Researcher: The target is a TIGR03067 domain-containing protein from a Planctomycetota bacterium: MIRTLPLIVIAVALFSGHAAGAQPLTNDDLHGTWTLDEKAATKDQAAAVAAAKAVESFGIVLTTRIARVVFETDGMVAGMWRLDDATATTATLVVQPRGGEERRYALTIDGERMTVAEAPGGLPLIRAKR

The starting binder is a nanobody, numbered sequentially along its chain: QVQLQESGGGLVQAGGSLRLSCTTSGLTSSTFVISWFRQAPGEEREFVGAISWSGSKTDYADSVKGRFTISRDNAKNTFYLQMNSLKTEDTAVYYCAAVKLGAATPFRLFEYWGQGTQVTVSS

Computed backbone of the complex, before any changes:
């Protein structure tokens, strides 16, 4: 009787550890454009959705160096950014505008979806395709 | 202090046209979006369309695209809903609303509603 099971056991262990996703969020995980997730919005959010659709560039853009946050008409917060207190699914987005006060946003990330505690109307975001 | 008043509702034949007005007062910020909603008896309120404060951006529900147009008066305190090619399905109370998204914590949605104007489209 010949026993050769090391690969199956290794693959299951690695997959289980990878699937558990214990790694904190990094800047690279958040790069991109996060726009209104209209499909995830509820009927109670209809007025907020209407307002957000009329706002040019509503949402969050994260590049290597710059964050741009647009949650209102004629309002933009832009600057260098970092993540504080990152977990596998949460982080604080910290944006430092030039010559302004630091702005903080509590993020929850679920795949390509983002919830922001500070987002008006409770509106959900989704990562835009490149 | 913020007040919105709709006017221009009434009875109209199918295929006809009607223009609703939304007169605003007390809006002190260019960050409001003016929206039109409608509600038929026994139904939930339905989005019709919206216009940015400047008038430069509009959006419409699919059910009204190409038939309805939202515009702004040059005096900047009155908004219009032009309704063309009206159908019996357009029968509803029409509301204008001023909606502002605030970035402050906790989440704030500033919304002000008119009292509504009845539109009845007869066959």
């Amino acid at each position: 009787m010949i026993r050769t099971l090391p690969l199956i056991v290794i693959a299951v262990a690695l997959f289980s550890g990878h699937a558990a996703g214990a790694q904190p969020l990094t800047n690279d995980d958040l790069h991109g454009t996060w726009t209104l997730d209209e499909k995830a919005a509820t009927k109670d959010q209809a007025a907020a959705v209407a307002a957000a659709k009329a706002v040019e560039s509503f949402g969050i853009v994260l590049t290597t160096r710059i964050a741009r946050v647009v949650f209102e008409t004629d309002g933009m917060v832009a600057g260098m950014w970092r993540l504080d207190d990152a977990t596998a699914t949460t982080a604080t987005l910290v944006v430092q505008p030039r010559g302004g006060e630091e702005r903080r946003y509590a993020l929850t990330i679920d795949g390509e979806r983002m919830t922001v505690a500070e987002a008006p109307g409770g509106l959900p975001l989704i990562r835009a395709k490149r | 202090q913020v007040q919105l008043q709709e006017s221009g509702g009434g009875l109209v034949q199918a295929g006809g046209s009607l223009r609703l007005s939304c007169t605003t007062s007390g809006l002190t910020s260019s960050t409001f979006v003016i929206s039109w909603f409608r509600q038929a008896p026994g139904e939930e309120r339905e989005f019709v369309g919206a216009i940015s404060w400047s008038g430069s951006k509009t959006d419409y529900a699919d059910s009204v695209k190409g038939r309805f147009t939202i515009s702004r008066d040059n005096a900047k305190n009155t908004f219009y809903l032009q309704m063309n090619s009206l159908k019996t399905e357009d029968t509803a109370v029409y509301y204008c609303a001023a909606v502002k998204l605030g970035a402050a914590t906790p989440f704030r949605l500033f919304e002000y509603w008119g009292q509504g104007t009845q539109v009845t489209v007869s066959s």

How does it sit?

Modeller: It lies against the target's alanine-rich helix. Binder Val33, Phe37, Phe47, Val99, Leu101 and Leu109 cover target alanines from Ala46 to Ala54, while CDR3's Phe107 rests on target Glu118, Ala119 and Pro120. Framework Glu44 and CDR2's Asp59 form salt bridges with target Lys43 and Lys53, respectively. All structures and outcomes here are computed, with each effect inferred by comparing predicted complexes rather than measured.

Researcher: What happens with the binder mutations Ala104 to Ser and Pro106 to Ile?

Modeller: Neither original CDR3 residue holds a steady contact. The variant is predicted to bind more tightly and becomes the working design. The new residues make no steady contact either, but the pose shifts, bringing Arg108 onto target Pro120 and breaking Glu44's salt bridge. Removing a rigid proline may let the loop settle differently, though the mutations cannot be separated.

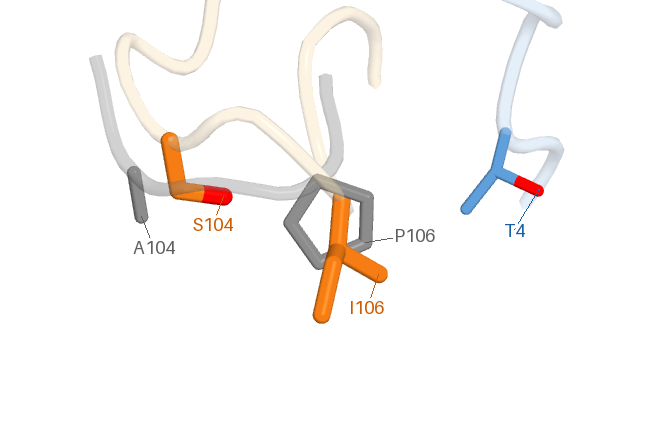
Ala104 to Ser and Pro106 to Ile with target Thr4, showing old side chains in gray, new ones in orange and target residues in blue. These views use one predicted model apiece and draw its polar contacts as dashes; the description keeps to bonds found in a majority of the models.

Researcher: And Val99 to Ile, Arg108 to Tyr and Leu109 to Asn?

Modeller: Val99 covers target Ala47 and Ala51, and Leu109 covers Ala48. Arg108 lies on target Pro120 and hydrogen-bonds to the backbone of Ala117 and Gly121. Together the mutations are expected to reduce affinity sharply. No reliable pose emerges, perhaps because both nonpolar packing and the arginine's bonding are disturbed.

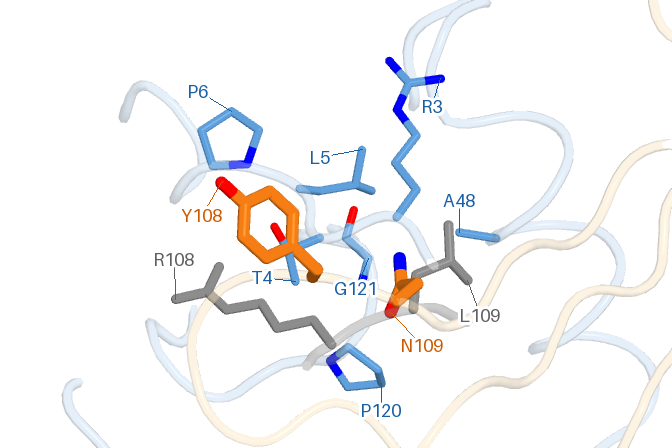
Arg108 to Tyr and Leu109 to Asn, overlaid on the earlier pose, with target Ala48, Pro120 and Gly121.

Researcher: What about Leu101 to Tyr with Phe110 to Glu?

Modeller: Leu101 nestles among target Ala51, Ala52, Phe58 and Pro120, while Phe110 has no steady partner. This variant is predicted to bind far more weakly, and its placement is uncertain. Tyrosine may crowd the leucine's niche, or glutamate may unsettle CDR3.

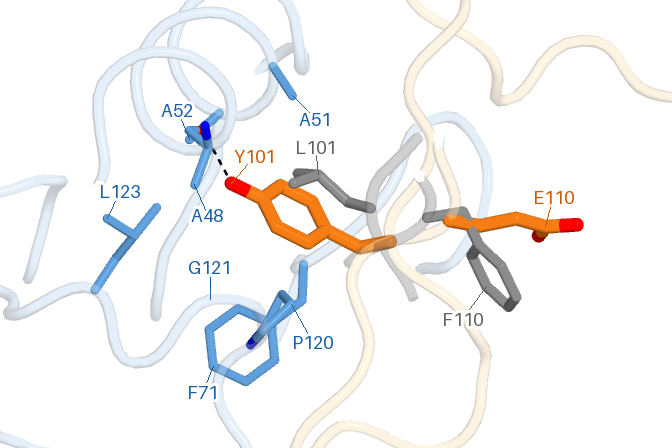
Leu101 to Tyr and Phe110 to Glu, with target Ala51, Ala52, Phe71 and Pro120.

Researcher: In CDR2, how do Lys57 to Glu and Asp59 to Thr fare?

Modeller: Lys57 grazes target Lys53, Ala54 and Glu56. Asp59 pairs with target Lys53, though it also sits near the like-charged Glu38. The pair is expected to reduce affinity greatly, leaving no dependable pose. Losing the salt bridge and placing an acid near target Glu56 are both plausible causes.

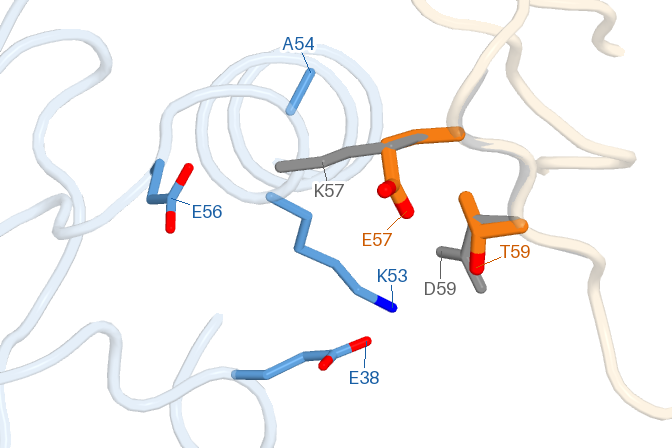
Lys57 to Glu and Asp59 to Thr, overlaid on the earlier pose, with target Glu38, Lys53 and Glu56.

Researcher: What of Ser54 to Asp and Val99 to Thr?

Modeller: Ser54 has no lasting contact, and Val99 sits on target Ala47 and Ala51. The variant is predicted to bind more tightly, so both mutations join the working design. Threonine, branched and sized like valine, keeps that packing, while Asp54 finds no partner. Glu44 regains its salt bridge and Arg108 bonds to target Glu118's backbone, although Phe47 leaves target Ala50. The benefit may therefore be indirect.

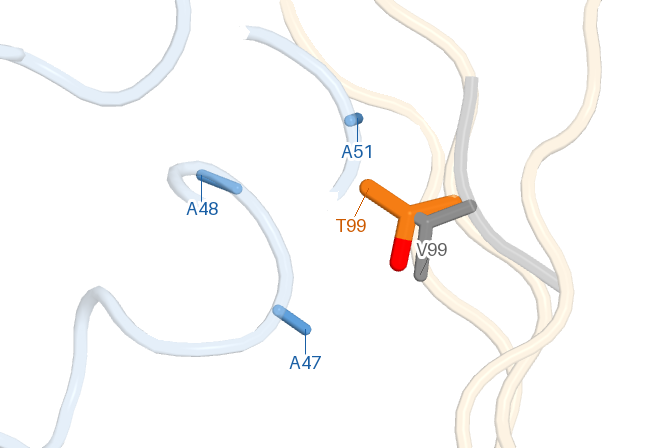
Val99 to Thr, with target Ala47, Ala48 and Ala51.

Researcher: And Ser35 to Ile with Ser52 to Asp?

Modeller: Ser35 just brushes target Ala50, and Ser52 touches nothing consistently. These mutations are expected to reduce affinity substantially. The binder adopts a different pose, with Ile35 skimming target Ala47 and Ala51 and Asp52 against Ala54. Added bulk or charge may prevent a close approach to the helix.

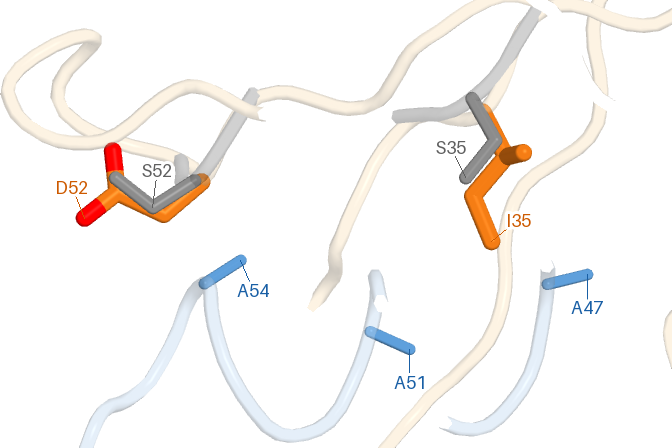
Ser35 to Ile and Ser52 to Asp, with the old binder overlaid on the new pose, beside target Ala47, Ala51 and Ala54.

Researcher: Suppose Thr99 goes to Met and Leu101 to Tyr?

Modeller: Both lie on target Ala51, with Thr99 also reaching Ala47 and Leu101 reaching Ala52, Phe58 and Pro120. The variant is predicted to bind much more weakly and has no convincing pose. Two larger side chains probably overfill the space against the helix.

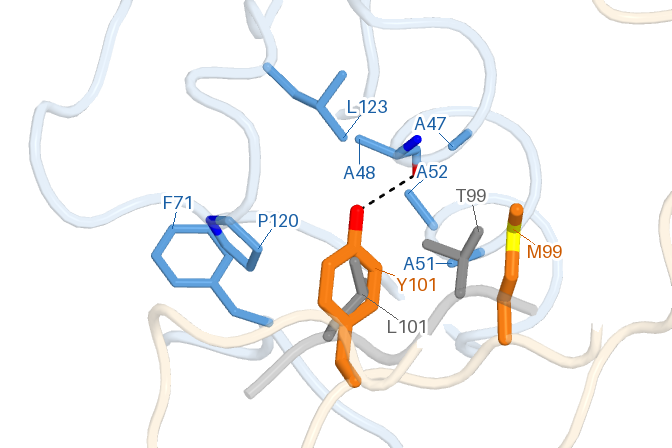
Thr99 to Met and Leu101 to Tyr, with target Ala47, Ala51, Ala52 and Pro120.

Researcher: How about Thr31 to His, Arg108 to Lys and Glu111 to Tyr?

Modeller: Thr31 meets target Thr73, and Glu111 meets Ala47. Arg108 rests on target Glu118 and Pro120, bonding to the former's backbone. The combination is expected to reduce affinity markedly. In a shifted pose, His31 and Tyr111 keep those partners, but Lys108 loses hold and Glu44's salt bridge breaks. Charge alone may not replace arginine's broad, hydrogen-bonding tip.

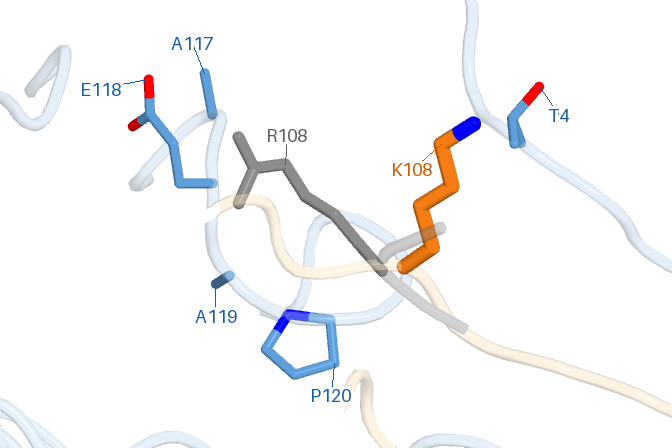
Arg108 to Lys, with target Ala117, Glu118 and Pro120.

Researcher: What follows from Thr31 to Pro, Lys57 to Ser and Thr99 to Asp?

Modeller: Thr31 contacts target Thr73, Lys57 now forms a salt bridge with target Glu56, and Thr99 covers the helix. This variant is predicted to bind far more weakly, without a trustworthy pose. Serine cannot make that bridge, aspartate puts charge against alanines, and proline constrains CDR1. Any could be responsible.

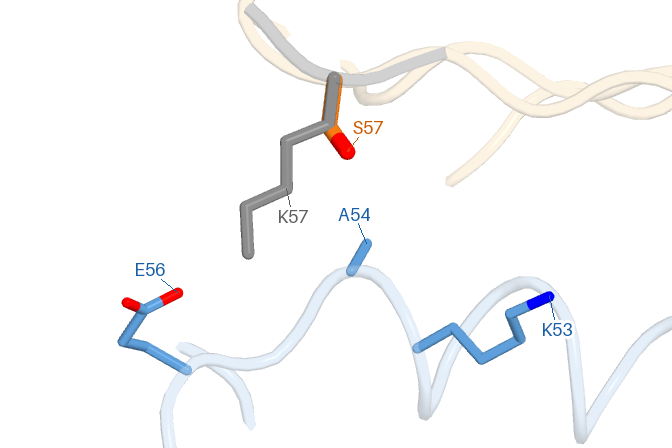
Lys57 to Ser, overlaid on the earlier pose, with target Lys53, Ala54 and Glu56.

Researcher: And Ser52 to Trp, Lys57 to Asn and Thr99 to Met?

Modeller: Ser52 has no regular partner, Lys57 pairs with target Glu56, and Thr99 lies on target Ala47 and Ala51. The mutations are expected to reduce affinity severely, and the pose is unresolved. Extra bulk near the helix and the missing positive charge may both contribute.

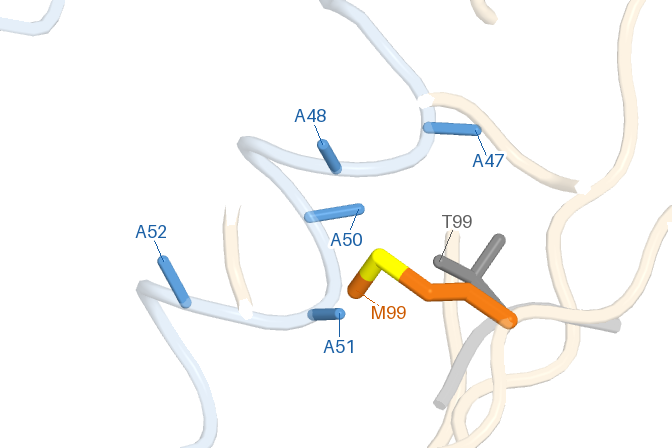
Thr99 to Met, overlaid on the earlier pose, with target Ala47, Ala50 and Ala51.

Researcher: What about Thr99 to Ile with Arg108 to Phe?

Modeller: Thr99 sits on the same alanines, and Arg108 on target Glu118 and Pro120. The variant is predicted to bind more weakly. Ile99 preserves the packing, but Phe108 only grazes target Pro120 and its ring cannot supply arginine's hydrogen bond. That suggests position 108 as the cause, without isolating it.

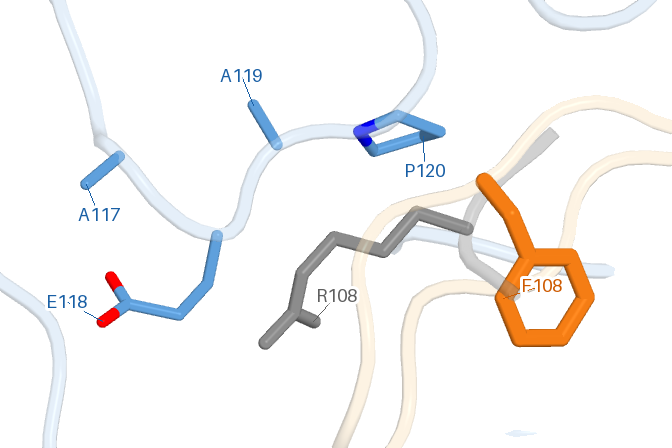
Arg108 to Phe, with target Glu118, Ala119 and Pro120.

Researcher: How do Ser30 to Gly, Thr31 to Pro and Phe110 to Tyr do?

Modeller: Only Thr31 has a steady partner, target Thr73. The set is expected to reduce affinity greatly, with no credible pose. Adjacent glycine and proline could reshape CDR1, but the contacts cannot settle that.

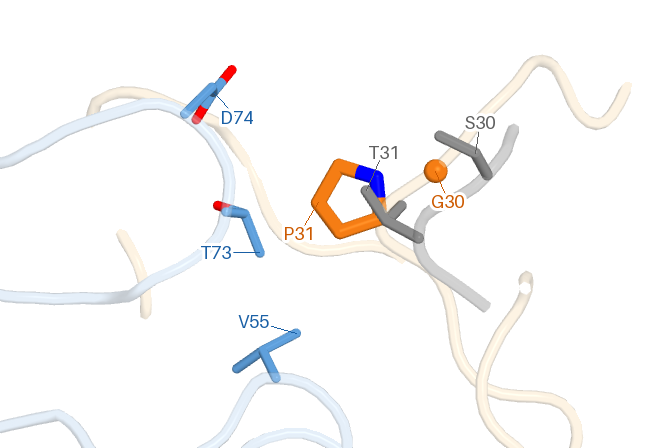
Ser30 to Gly and Thr31 to Pro, with target Val55, Thr73 and Asp74.

Researcher: And Ser52 to Asn, Leu109 to Val and Phe110 to Tyr?

Modeller: Leu109 touches target Ala48 and Gly121, while the others lack steady contacts. This variant is predicted to bind much more tightly and becomes the working design. Val109 keeps only target Ala48, Asn52 brushes Ala54, and Tyr110 stays unengaged. Elsewhere, Leu101 leaves target Phe58 and Pro120 and its backbone bonds to Thr73. Thr105 bonds to target Glu101, and Phe47 returns to target Ala50. The smaller valine may let CDR3 reseat, though credit belongs to the set.

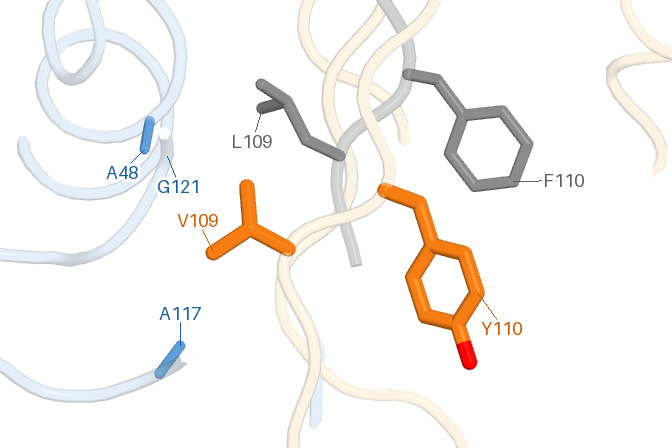
Leu109 to Val and Phe110 to Tyr, with target Ala48, Ala117 and Gly121.

Researcher: What happens with Gly102 to Trp and Ile106 to Val?

Modeller: Gly102 has no steady contact, and Ile106 skims target Arg104. The pair is expected to reduce affinity steeply. Trp102 merely brushes target Phe71 and Glu72, Val106 loses touch, and hydrogen bonds to target Thr73, Glu101 and Arg104 disappear. The loop's shape may depend on glycine's flexibility.

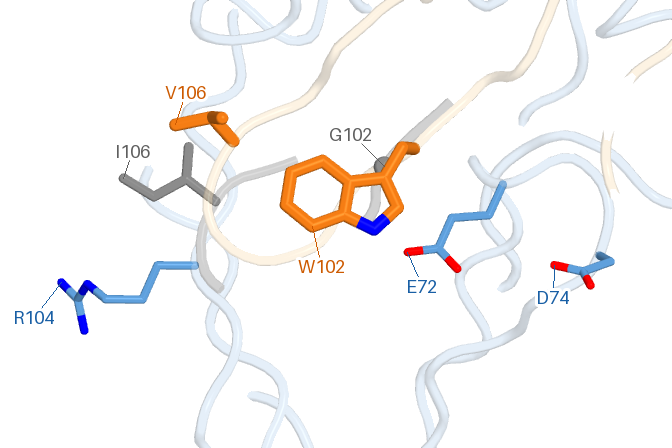
Gly102 to Trp and Ile106 to Val, with target Glu72, Asp74 and Arg104.

Researcher: What of Thr31 to Ile, Asn52 to Leu and Leu101 to Lys?

Modeller: Thr31 meets target Thr73, Asn52 grazes Ala54, and Leu101 fits among target Ala51, Ala52, Thr73 and Leu123. The variant is predicted to bind far more weakly and cannot be placed reliably. Burying lysine's charge in that largely nonpolar niche is a likely cost.

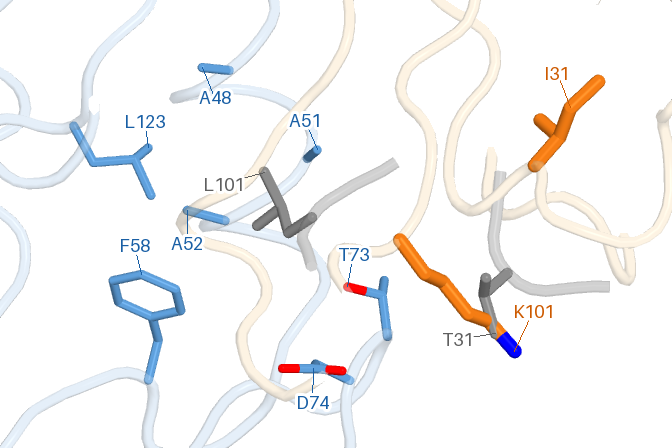
Thr31 to Ile and Leu101 to Lys, overlaid on the earlier pose, with target Ala51, Ala52, Thr73 and Leu123.

Researcher: And Thr31 to Asn with Thr105 to Glu?

Modeller: Thr31 rests on target Thr73. Thr105 hydrogen-bonds to target Glu101 and pairs backbones with Arg104. These mutations are expected to reduce affinity. Asn31 keeps its contact, but the binder's new Glu105 loses both bonds, plausibly repelled by target Glu101.

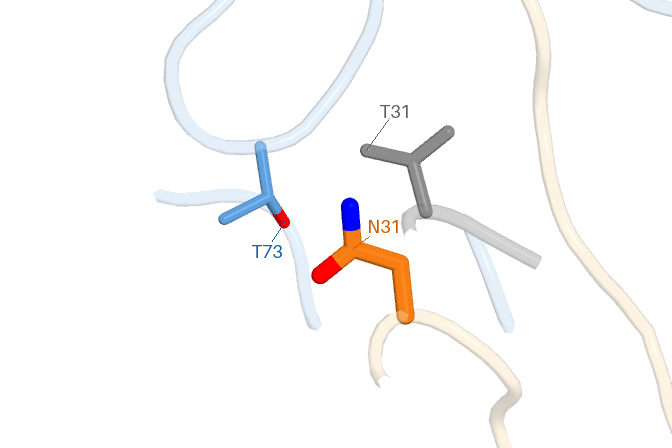
Thr31 to Asn, with target Thr73.

Researcher: Which design is best overall, and what does this target want?

Modeller: The best carries Asn52, Asp54, Thr99, Ser104, Ile106, Val109 and Tyr110. It has a confidently modelled interface and is predicted to bind much more tightly than the start: QVQLQESGGGLVQAGGSLRLSCTTSGLTSSTFVISWFRQAPGEEREFVGAINWDGSKTDYADSVKGRFTISRDNAKNTFYLQMNSLKTEDTAVYYCAATKLGASTIFRVYEYWGQGTQVTVSS

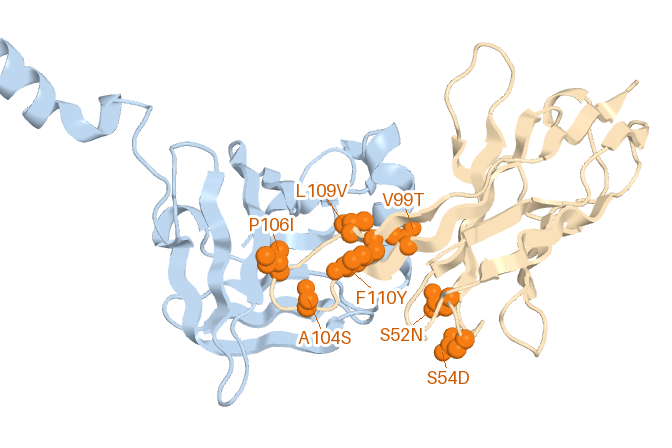
The whole final complex, with the target pale blue, the binder pale orange and side chains that differ from the start as orange spheres.

Modeller: The predictions favor compact, uncharged side chains at binder positions 33, 99 and 109 against the target's alanine helix, flanked by Phe37 and Phe47. They favor nonpolar anchors in CDR3, with Leu101 between the helix and target Leu123, and Phe107 on target Phe71, Tyr105, Val116, Ala117 and Leu123. Around these, Thr31 meets target Thr73, Asp59 complements target Lys53, and Thr105 offers a hydroxyl to target Glu101.

Because mutations came in groups, the cautions are inferences. The predictions disfavor bulk or charge at binder positions 99 and 101, proline at 31, a large residue at 102 and an acid at 105. They also favor keeping Lys57 and Arg108, since every variant replacing either fared worse, although the final pose shows neither the lysine's salt bridge nor a firm contact for the arginine.